Mutating a nanobody against an Oxalobacteraceae flagellar synthesis protein

The target was a flagellar synthesis protein from Oxalobacteraceae, possibly a single domain of it: MDSHEVLSLYESVADITRQMLDAARVGNWEQLAELESRCSTQVAMIKDGEPSAAMTGVVRERKVKIIRKILEDDRQIRDITEPWMARLTTIMNNASNDRNAAQTNPTS

The starting nanobody, numbered sequentially rather than by an antibody scheme, was: QVQLVESGGALVQPGGSLRLSCAASGFTSPPIIKRWYRQAPGKEREWVAGMFALDGFTSYEDSVKGRFTISRDDARNTVYLQMNSLKPEDTAVYYCNVLSRRNYWGQGTQVTVSS

The two are predicted to dock like this:
């Protein structure tokens, strides 16, 4: 697989990540989970198809730009989806009710 | 089953350094993004650093740029956070997070920066 074909796979990951952000913004958690699975598949394809020779020049610059976009969108997805009340795992809050740790943490 | 275990948290003086480790096991799909978060007492959990797993490209919260470095050892399935020039405001529980097919969290490790 040549470097332009690999760039196309990176573009696909960026597109899926943007769709994940759109799904998170409207609260479509089922679609978000589906898109995360599709993203995992695309990453596996990149891992299998990455050229043995390092990319250089304009192609490398493009790849880096795509990756930065992916990381920025990922951060925004996390800002929306991170359940803030799960951060009571240490039960360290101020005037909150004396609620037991009844697994109010929505993560794991 | 997927497991993330953080270690390396300690009490240090301002200006000191620590390295946190996050040992990963049980993943059936390749990681997409590896991250560190922290949560100070009475505050919401905040993003600290991230890495795109395939290429190792990194991104940092502005307040830790130049002081913290995220890194990895793929052979040991471990993610690191090297923390230098520590300040009292860096005091928090630090959490490892990995996106694969789902988001996975560790249980956290306590870092305390106090004179």
């Amino acid at each position: 697989m040549d470097s332009h074909e690999v760039l196309s796979l990176y573009e696909s990951v960026a597109d899926i990540t943007r769709q994940m952000l759109d799904a998170a913004r409207v609260g479509n958690w089922e679609q978000l989970a589906e898109l995360e699975s599709r993203c995992s598949t695309q990453v596996a394809m990149i891992k299998d198809g990455e050229p043995s020779a390092a990319m250089t020049g304009v192609v490398r610059e493009r790849k880096v730009k795509i990756i930065r976009k992916i990381l920025e969108d990922d951060r925004q997805i996390r800002d929306i989806t991170e359940p803030w009340m799960a951060r009571l795992t240490t039960i360290m809050n101020n005037a909150s009710n004396d609620r037991n740790a009844a697994q109010t943490n929505p993560t794991s | 089953q997927v497991q993330l275990v953080e270690s390396g948290g300690a009490l240090v003086q301002p200006g000191g350094s620590l390295r946190l480790s996050c040992a990963a096991s049980g993943f059936t799909s390749p990681p997409i993004i590896k991250r560190w978060y922290r949560q100070a007492p009475g505050k919401e959990r905040e993003w600290v650093a991230g890495m795109f797993a395939l290429d190792g490209f990194t991104s940092y919260e502005d307040s830790v740029k130049g002081r913290f470095t995220i890194s990895r050892d793929d052979a040991r399935n471990t993610v690191y956070l090297q923390m230098n020039s520590l300040k009292p405001e860096d005091t928090a529980v630090y959490y490892c997070n990995v996106l694969s097919r789902r988001n996975y969290w560790g249980q956290g490790t306590q870092v305390t920066v106090s004179s």

All structures and binding effects described here were predicted by computation, and none was measured.

Step 1, p.Leu54Phe + p.Ser100Asp, was far inferior to the starting design by the score. Leu54 in CDR2 had rested against Val43, Ile46 and Lys47 on a target helix, while Ser100 in CDR3 only grazed target Glu36 and Ser40. The variant could not be placed reliably. An oversized ring or an acid near Glu36 could have been responsible, and the start remained the working design.

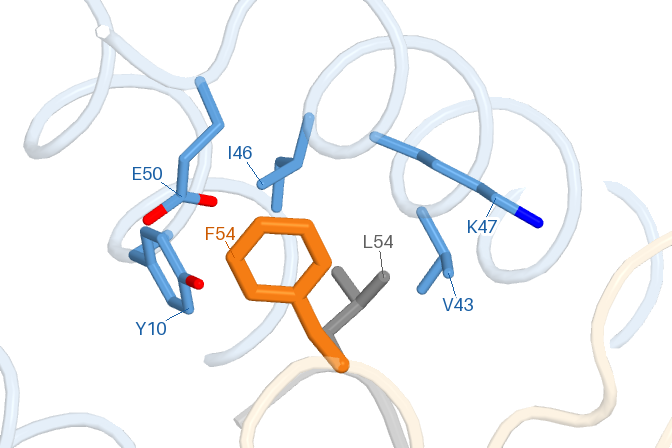
The p.Leu54Phe mutation overlaid on the earlier pose, with the old side chain gray, the new one orange, and target residues including Val43, Ile46 and Lys47 blue. Here and below, any dashes link polar atoms that lie close in one sampled model; the description keeps to bonds found in a majority of the models.

In step 2, p.Phe52Pro + p.Phe57Met was predicted to be very harmful. Both CDR2 rings had covered hydrophobic target surface, Phe52 on Tyr10, Ile67, Ile70 and Leu71, and Phe57 on Val64 and Ile67. No trustworthy complex emerged. Proline could have both uncovered that surface and distorted the backbone, but its effect was not separated from the methionine's.

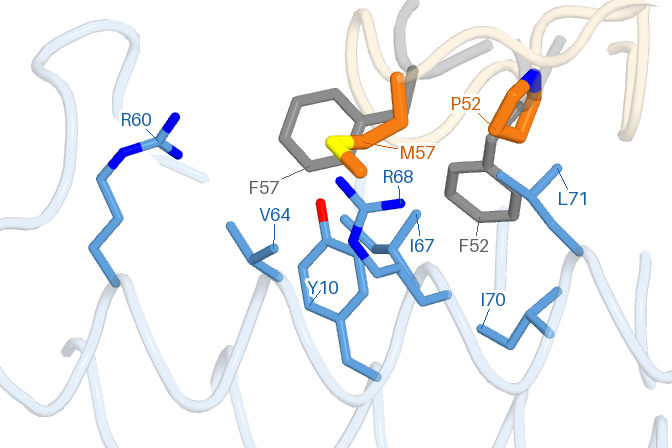
The p.Phe52Pro + p.Phe57Met pair with target Tyr10, Val64, Ile67, Ile70 and Leu71.

Step 3, p.Leu99Thr, was predicted to be harmless but no real improvement, and was not kept. Leu99 in CDR3 had leaned on target Glu36, whereas the smaller threonine merely brushed target Arg78. Elsewhere, binder Tyr37 gained contact with target Glu82. Either the leucine had contributed little or that gain offset its loss.

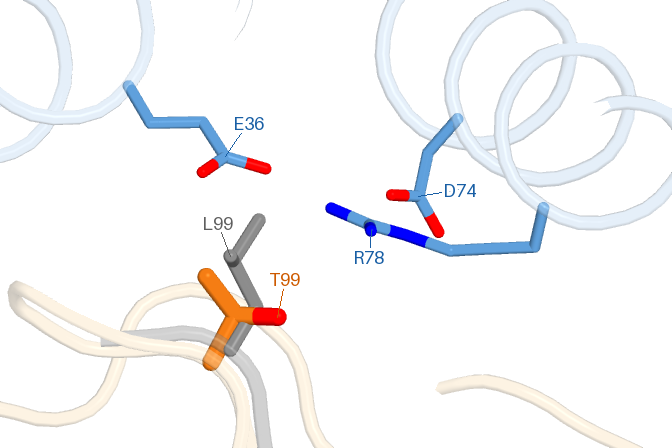
The p.Leu99Thr mutation beside target Glu36, Asp74 and Arg78.

With p.Asp55Ile, step 4 was markedly inferior by the score. Asp55 in CDR2 had lain against target Lys63 and formed a salt bridge with it. Isoleucine cannot make that pairing, so the lost charge was a plausible cause, although the variant's position was too uncertain to show new contacts.

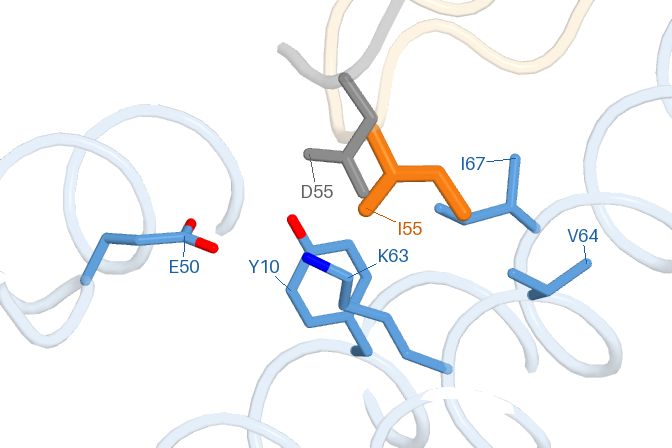
The p.Asp55Ile mutation overlaid on the earlier pose, near target Tyr10, Glu50, Lys63 and Ile67.

Step 5 combined p.Pro31Leu + p.Ser59Ala and was predicted to be strongly harmful. Pro31 in CDR1 had scarcely reached target Val43, and Ser59 in CDR2 had only skimmed target Leu71, yet the variant had no dependable binding mode. Such light contacts did not explain the result, though the proline may have helped shape its loop.

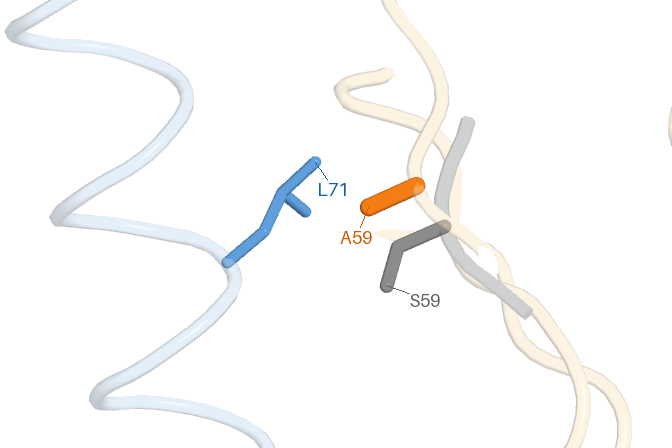
The p.Ser59Ala mutation next to target Leu71.

The pair in step 6, p.Arg35Ser + p.Asn103Gly, was greatly inferior by the score. Arg35 in CDR1 had made a salt bridge to target Asp74 and lain against target Arg78 despite their like charges, while Asn103 in CDR3 hydrogen-bonded to that same arginine. The model no longer settled on an arrangement. Shortening both side chains probably dismantled this polar network, but neither mutation could be blamed alone.

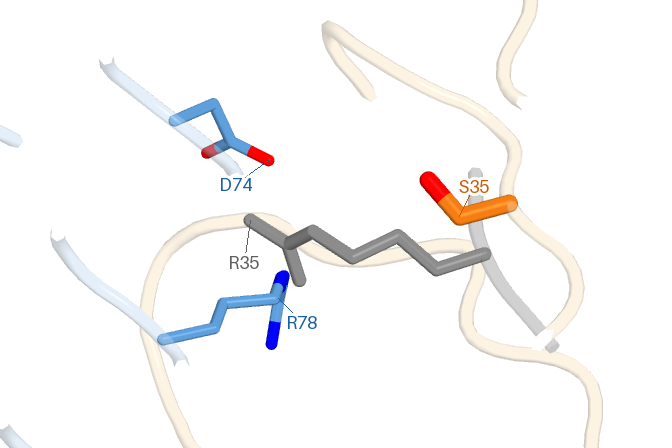
The p.Arg35Ser mutation with target Asp74 and Arg78.

Step 7, p.Phe52Met, was predicted to be severely harmful. The binder's ring had sat among target Tyr10, Ile67, Ile70 and Leu71, and with methionine the docking became unreliable. Since methionine is also nonpolar, this patch seemed to need the flat, rigid shape of phenylalanine as well as its hydrophobicity.

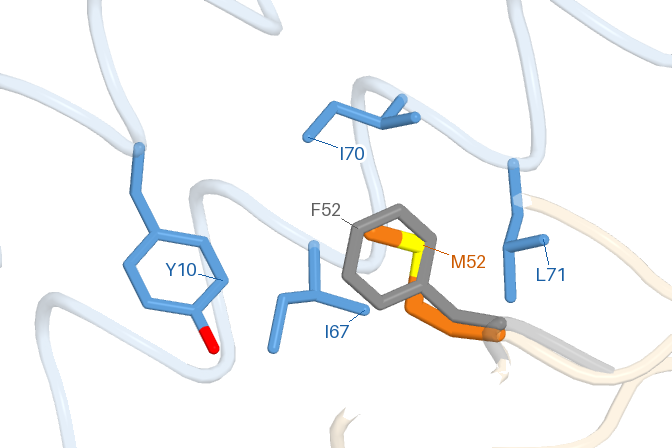
The p.Phe52Met mutation among target Tyr10, Ile67, Ile70 and Leu71.

Step 8, p.Leu99Phe, was superior by the score and became the working design. Where the binder's leucine had reached only target Glu36, phenylalanine kept that contact and extended to target Met20 and Cys39. Sulfur-containing side chains pack well against aromatic rings, so the larger residue probably filled space that both leucine and threonine had left open.

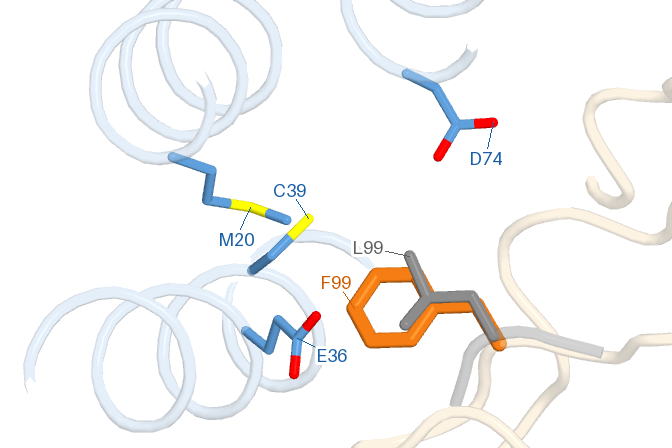
The p.Leu99Phe mutation with target Met20, Glu36, Cys39 and Asp74.

In step 9, p.Ile32Ser + p.Arg35Gly was far inferior to the new working design by the score. Ile32 in CDR1 had covered target Cys39, Ser40 and Val43, and binder Arg35 had paired with target Asp74. With a hydrophobic side chain and a salt-bridging charge both removed, no convincing complex was found. As in step 6, the cost of losing Arg35 was entangled with another change.

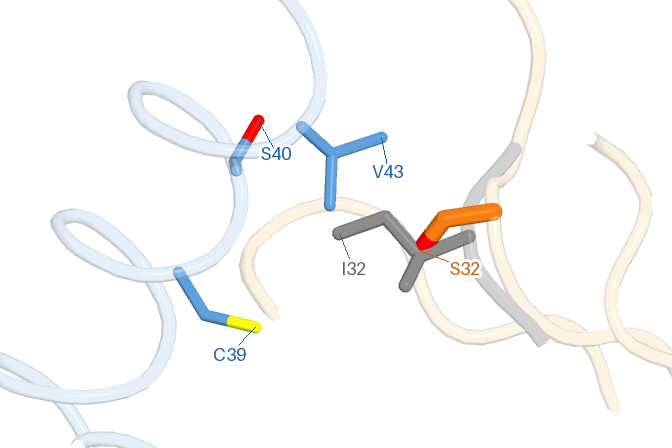
The p.Ile32Ser mutation overlaid on the earlier pose, beside target Cys39, Ser40 and Val43.

Step 10 introduced p.Leu54Glu, which was predicted to be very harmful. Binder Leu54 had nestled against target Val43, Ile46 and Lys47. Glutamate might in principle have paired with the lysine, but the variant gave no credible geometry to support that. The likelier reading was that a carboxylate was poorly tolerated against the valine and isoleucine.

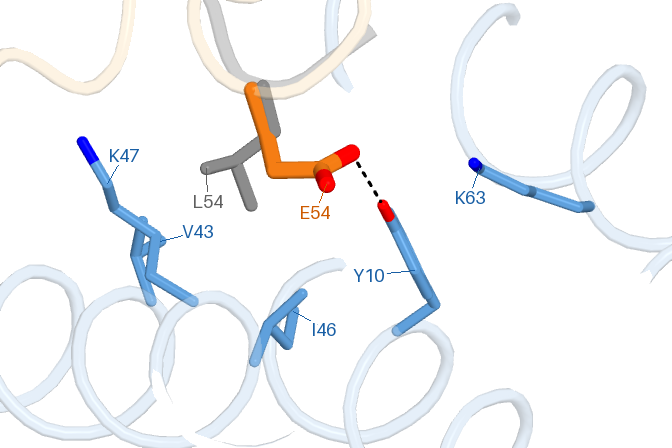
The p.Leu54Glu mutation near target Val43, Ile46, Lys47 and Lys63.

For step 11, p.Phe52Trp + p.Ser59Arg was inferior by the score, and by a wide margin. In the working design, binder Phe52 occupied the patch around target Tyr10 and Ile67, and both it and binder Ser59 touched target Leu71. The variant's placement was unresolved. Two bulkier side chains may have crowded this surface, though either might have sufficed.

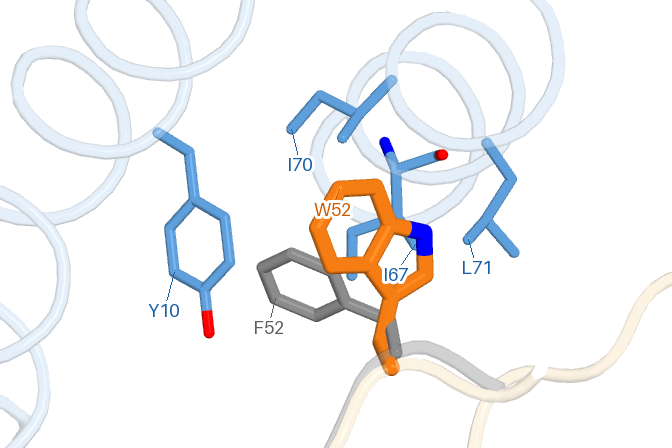
The p.Phe52Trp mutation overlaid on the earlier pose, among target Tyr10, Ile67, Ile70 and Leu71.

Step 12, p.Pro30Gln, was predicted to be highly harmful. Pro30 in CDR1 had been resting on target Lys47, and the glutamine variant could not be docked with confidence. That contact alone hardly accounted for so large an effect. Proline restricts the backbone, so it may have held CDR1 in a suitable conformation.

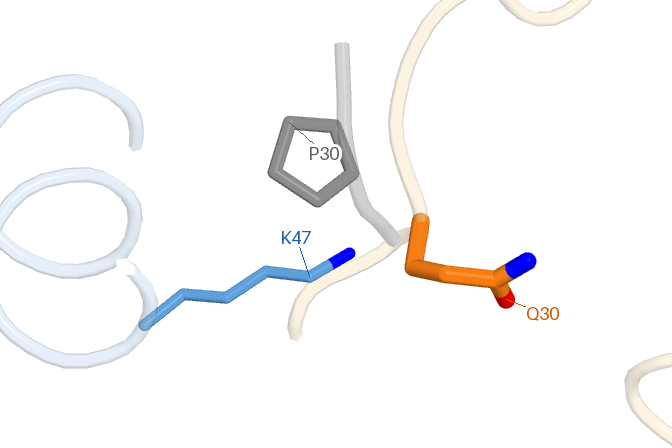
The p.Pro30Gln mutation overlaid on the earlier pose, next to target Lys47.

In step 13, p.Ile33Val + p.Leu54Phe proved far inferior by the score. Ile33 in CDR1 had contacted target Leu71 and Asp74, and binder Leu54 had fitted against target Val43, Ile46 and Lys47. The new contacts could not be read reliably. Sharing p.Leu54Phe with step 1 made the ring a suspect, but that mutation was never tested alone.

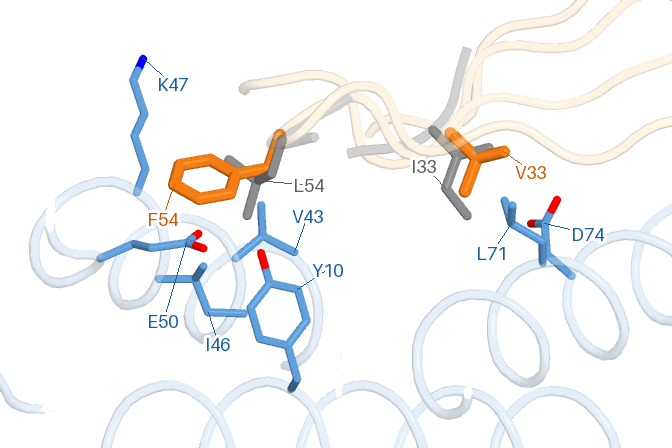
The p.Ile33Val + p.Leu54Phe pair with target Val43, Ile46, Lys47, Leu71 and Asp74.

Step 14, p.Asn103Asp, was predicted to be strongly harmful. In this working design, binder Asn103 hydrogen-bonded to target Glu36. Aspartate formed a salt bridge with target Arg78 instead, but its negative charge remained close to Glu36, and binder Pro30 lost contact with target Lys47. Replacing a hydrogen-bond donor with a repelling charge apparently cost more than the new bridge returned.

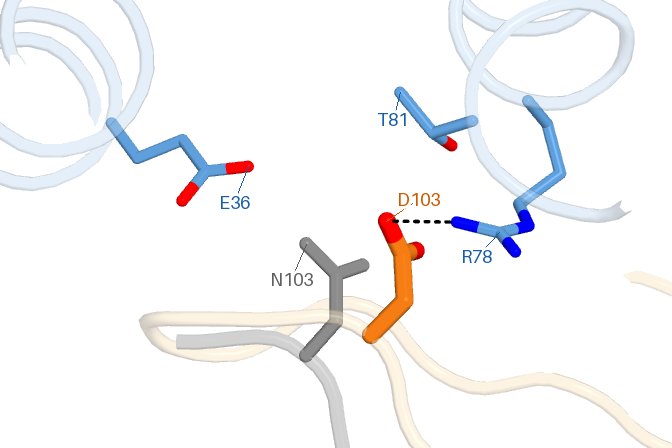
The p.Asn103Asp mutation with target Glu36, Arg78 and Thr81.

With p.Phe52Arg, step 15 was greatly inferior by the score. It put a charged, flexible side chain where the binder's ring had met target Tyr10, Ile67, Ile70 and Leu71, and left the complex ill defined. Burying a charge there would be costly, and together with methionine the result suggested a specific preference for phenylalanine.

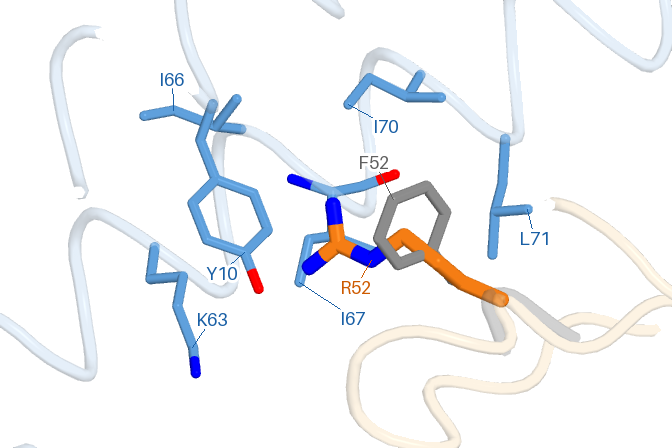
The p.Phe52Arg mutation overlaid on the earlier pose, near target Tyr10, Ile67, Ile70 and Leu71.

Step 16 introduced p.Phe57Ile, which was predicted to be helpful and joined Phe99 in the working design. Binder Phe57 had lain across target Val64, Ile67 and Arg68. Isoleucine retained Ile67 and Arg68, and neighboring binder Thr58 gained a backbone hydrogen bond to Arg68. The compact, branched side chain may have let this stretch of CDR2 settle closer while preserving hydrophobic contact.

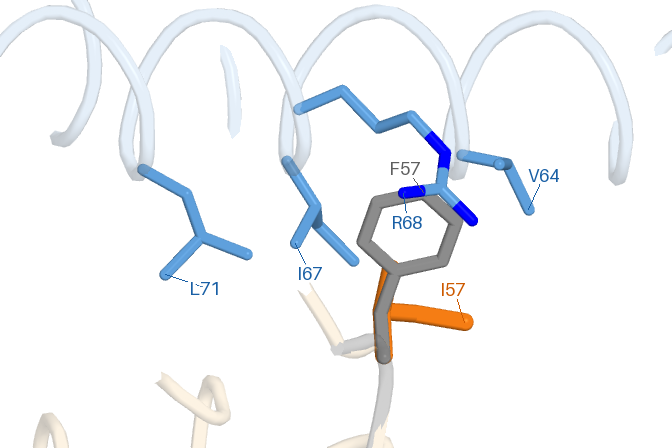
The p.Phe57Ile mutation beside target Val64, Ile67, Arg68 and Leu71.

In step 17, p.Ile32Val + p.Ser59Thr was superior by the score, and both mutations were carried forward. Binder Val32 kept the isoleucine's contacts with target Ser40 and Val43 but gave up Cys39, while binder Thr59 touched target Leu71 as serine had. Among the gains elsewhere, binder Pro30 reached target Ala44 and binder Arg101 hydrogen-bonded to target Ser37. Trimming one methyl group and adding another may have improved the overall seating, but the credit could not be divided.

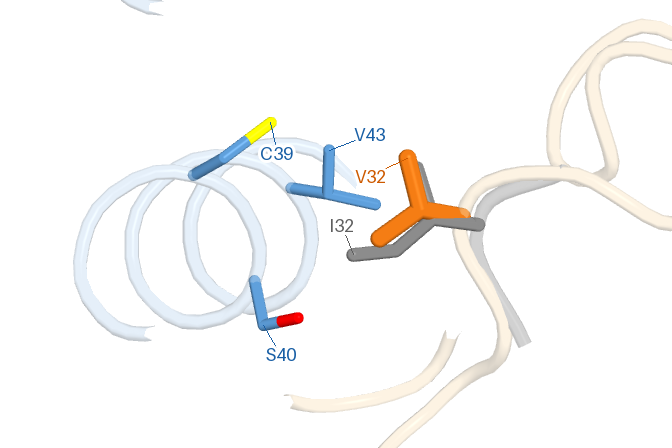
The p.Ile32Val mutation with target Cys39, Ser40 and Val43.

Step 18, p.Phe99Asp + p.Asn103Asp, was predicted to be severely harmful. Binder residue 99 abandoned target Met20, Glu36 and Cys39 and only grazed Arg78, while binder residue 103 lost its bond to Glu36 and found no stable partner. Binder Pro30 and Arg101 lost contacts too, and a new backbone hydrogen bond between binder Ser100 and target Arg78 did not compensate. The acids were probably unwelcome near Glu36, although p.Asn103Asp had already been very costly alone.

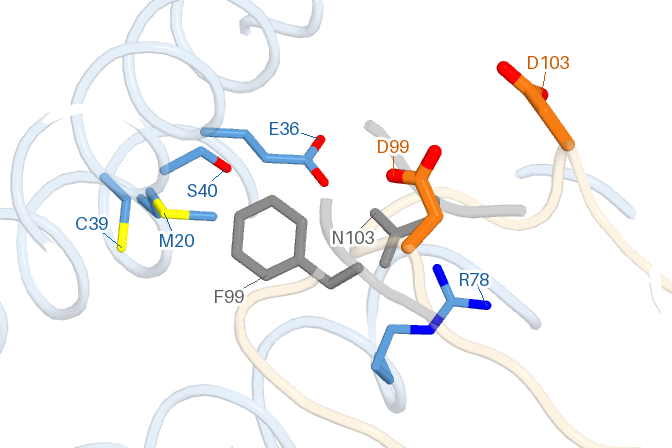
The p.Phe99Asp + p.Asn103Asp pair with target Met20, Glu36, Cys39 and Arg78.

Step 19, p.Asn103Arg, was inferior by the score and was not kept. In place of the asparagine's hydrogen bond to target Glu36, arginine made salt bridges to target Glu36 and Asp74, but it also pressed against the positively charged target Arg78. Like aspartate, it met a like charge along with its partners, which suggested that a neutral amide better suited this mixed surface.

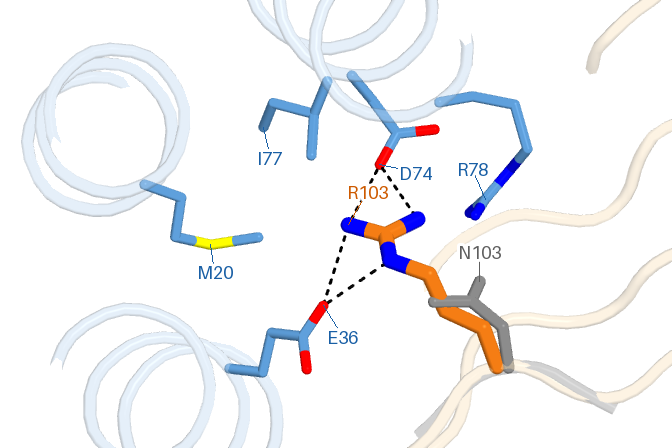
The p.Asn103Arg mutation among target Glu36, Asp74 and Arg78.

The best design came from step 17 and carried p.Ile32Val + p.Phe57Ile + p.Ser59Thr + p.Leu99Phe. It was far superior to the start by the score, and its interface was predicted with confidence.

Its sequence was: QVQLVESGGALVQPGGSLRLSCAASGFTSPPVIKRWYRQAPGKEREWVAGMFALDGITTYEDSVKGRFTISRDDARNTVYLQMNSLKPEDTAVYYCNVFSRRNYWGQGTQVTVSS

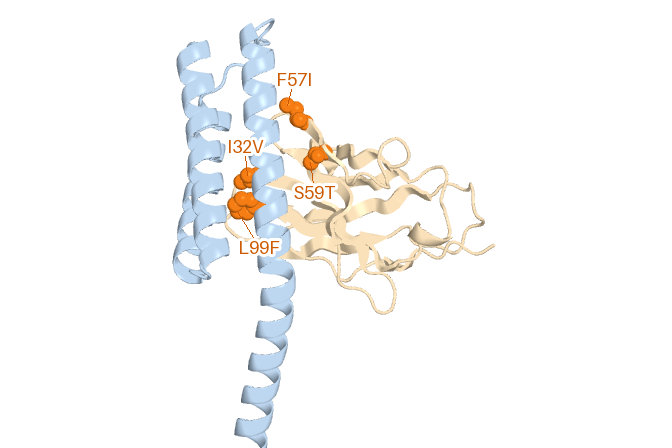
The whole final complex, with the target pale blue, the binder pale orange and the side chains that differ from the start as orange spheres.

Overall, the predictions favored closely fitted hydrophobic side chains against the target's helices. In CDR2, that meant Phe52 on target Tyr10, Ile67, Ile70 and Leu71, Leu54 on target Val43, Ile46 and Lys47, and a branched Ile57, which in the final model touched target Val64 as well as Ile67 and Arg68. In CDR3, it meant an aromatic Phe99 reaching target Met20 and Cys39. The binder's small, branched Val32 and Thr59 were favored as a pair, and its Pro30 was best retained.

Around that core, the predictions favored an acid at binder position 55 facing target Lys63, and a neutral hydrogen-bond donor at binder position 103 facing target Glu36. The salt bridge from binder Arg35 to target Asp74 also appeared worth keeping, though it was only ever removed alongside another mutation. The changes to avoid were replacing Phe52, making position 55 hydrophobic, and putting an acid at position 54 or either charge at 103. On the weaker evidence of paired mutations, the predictions also disfavored larger rings at 52 and 54 and an acid at 99.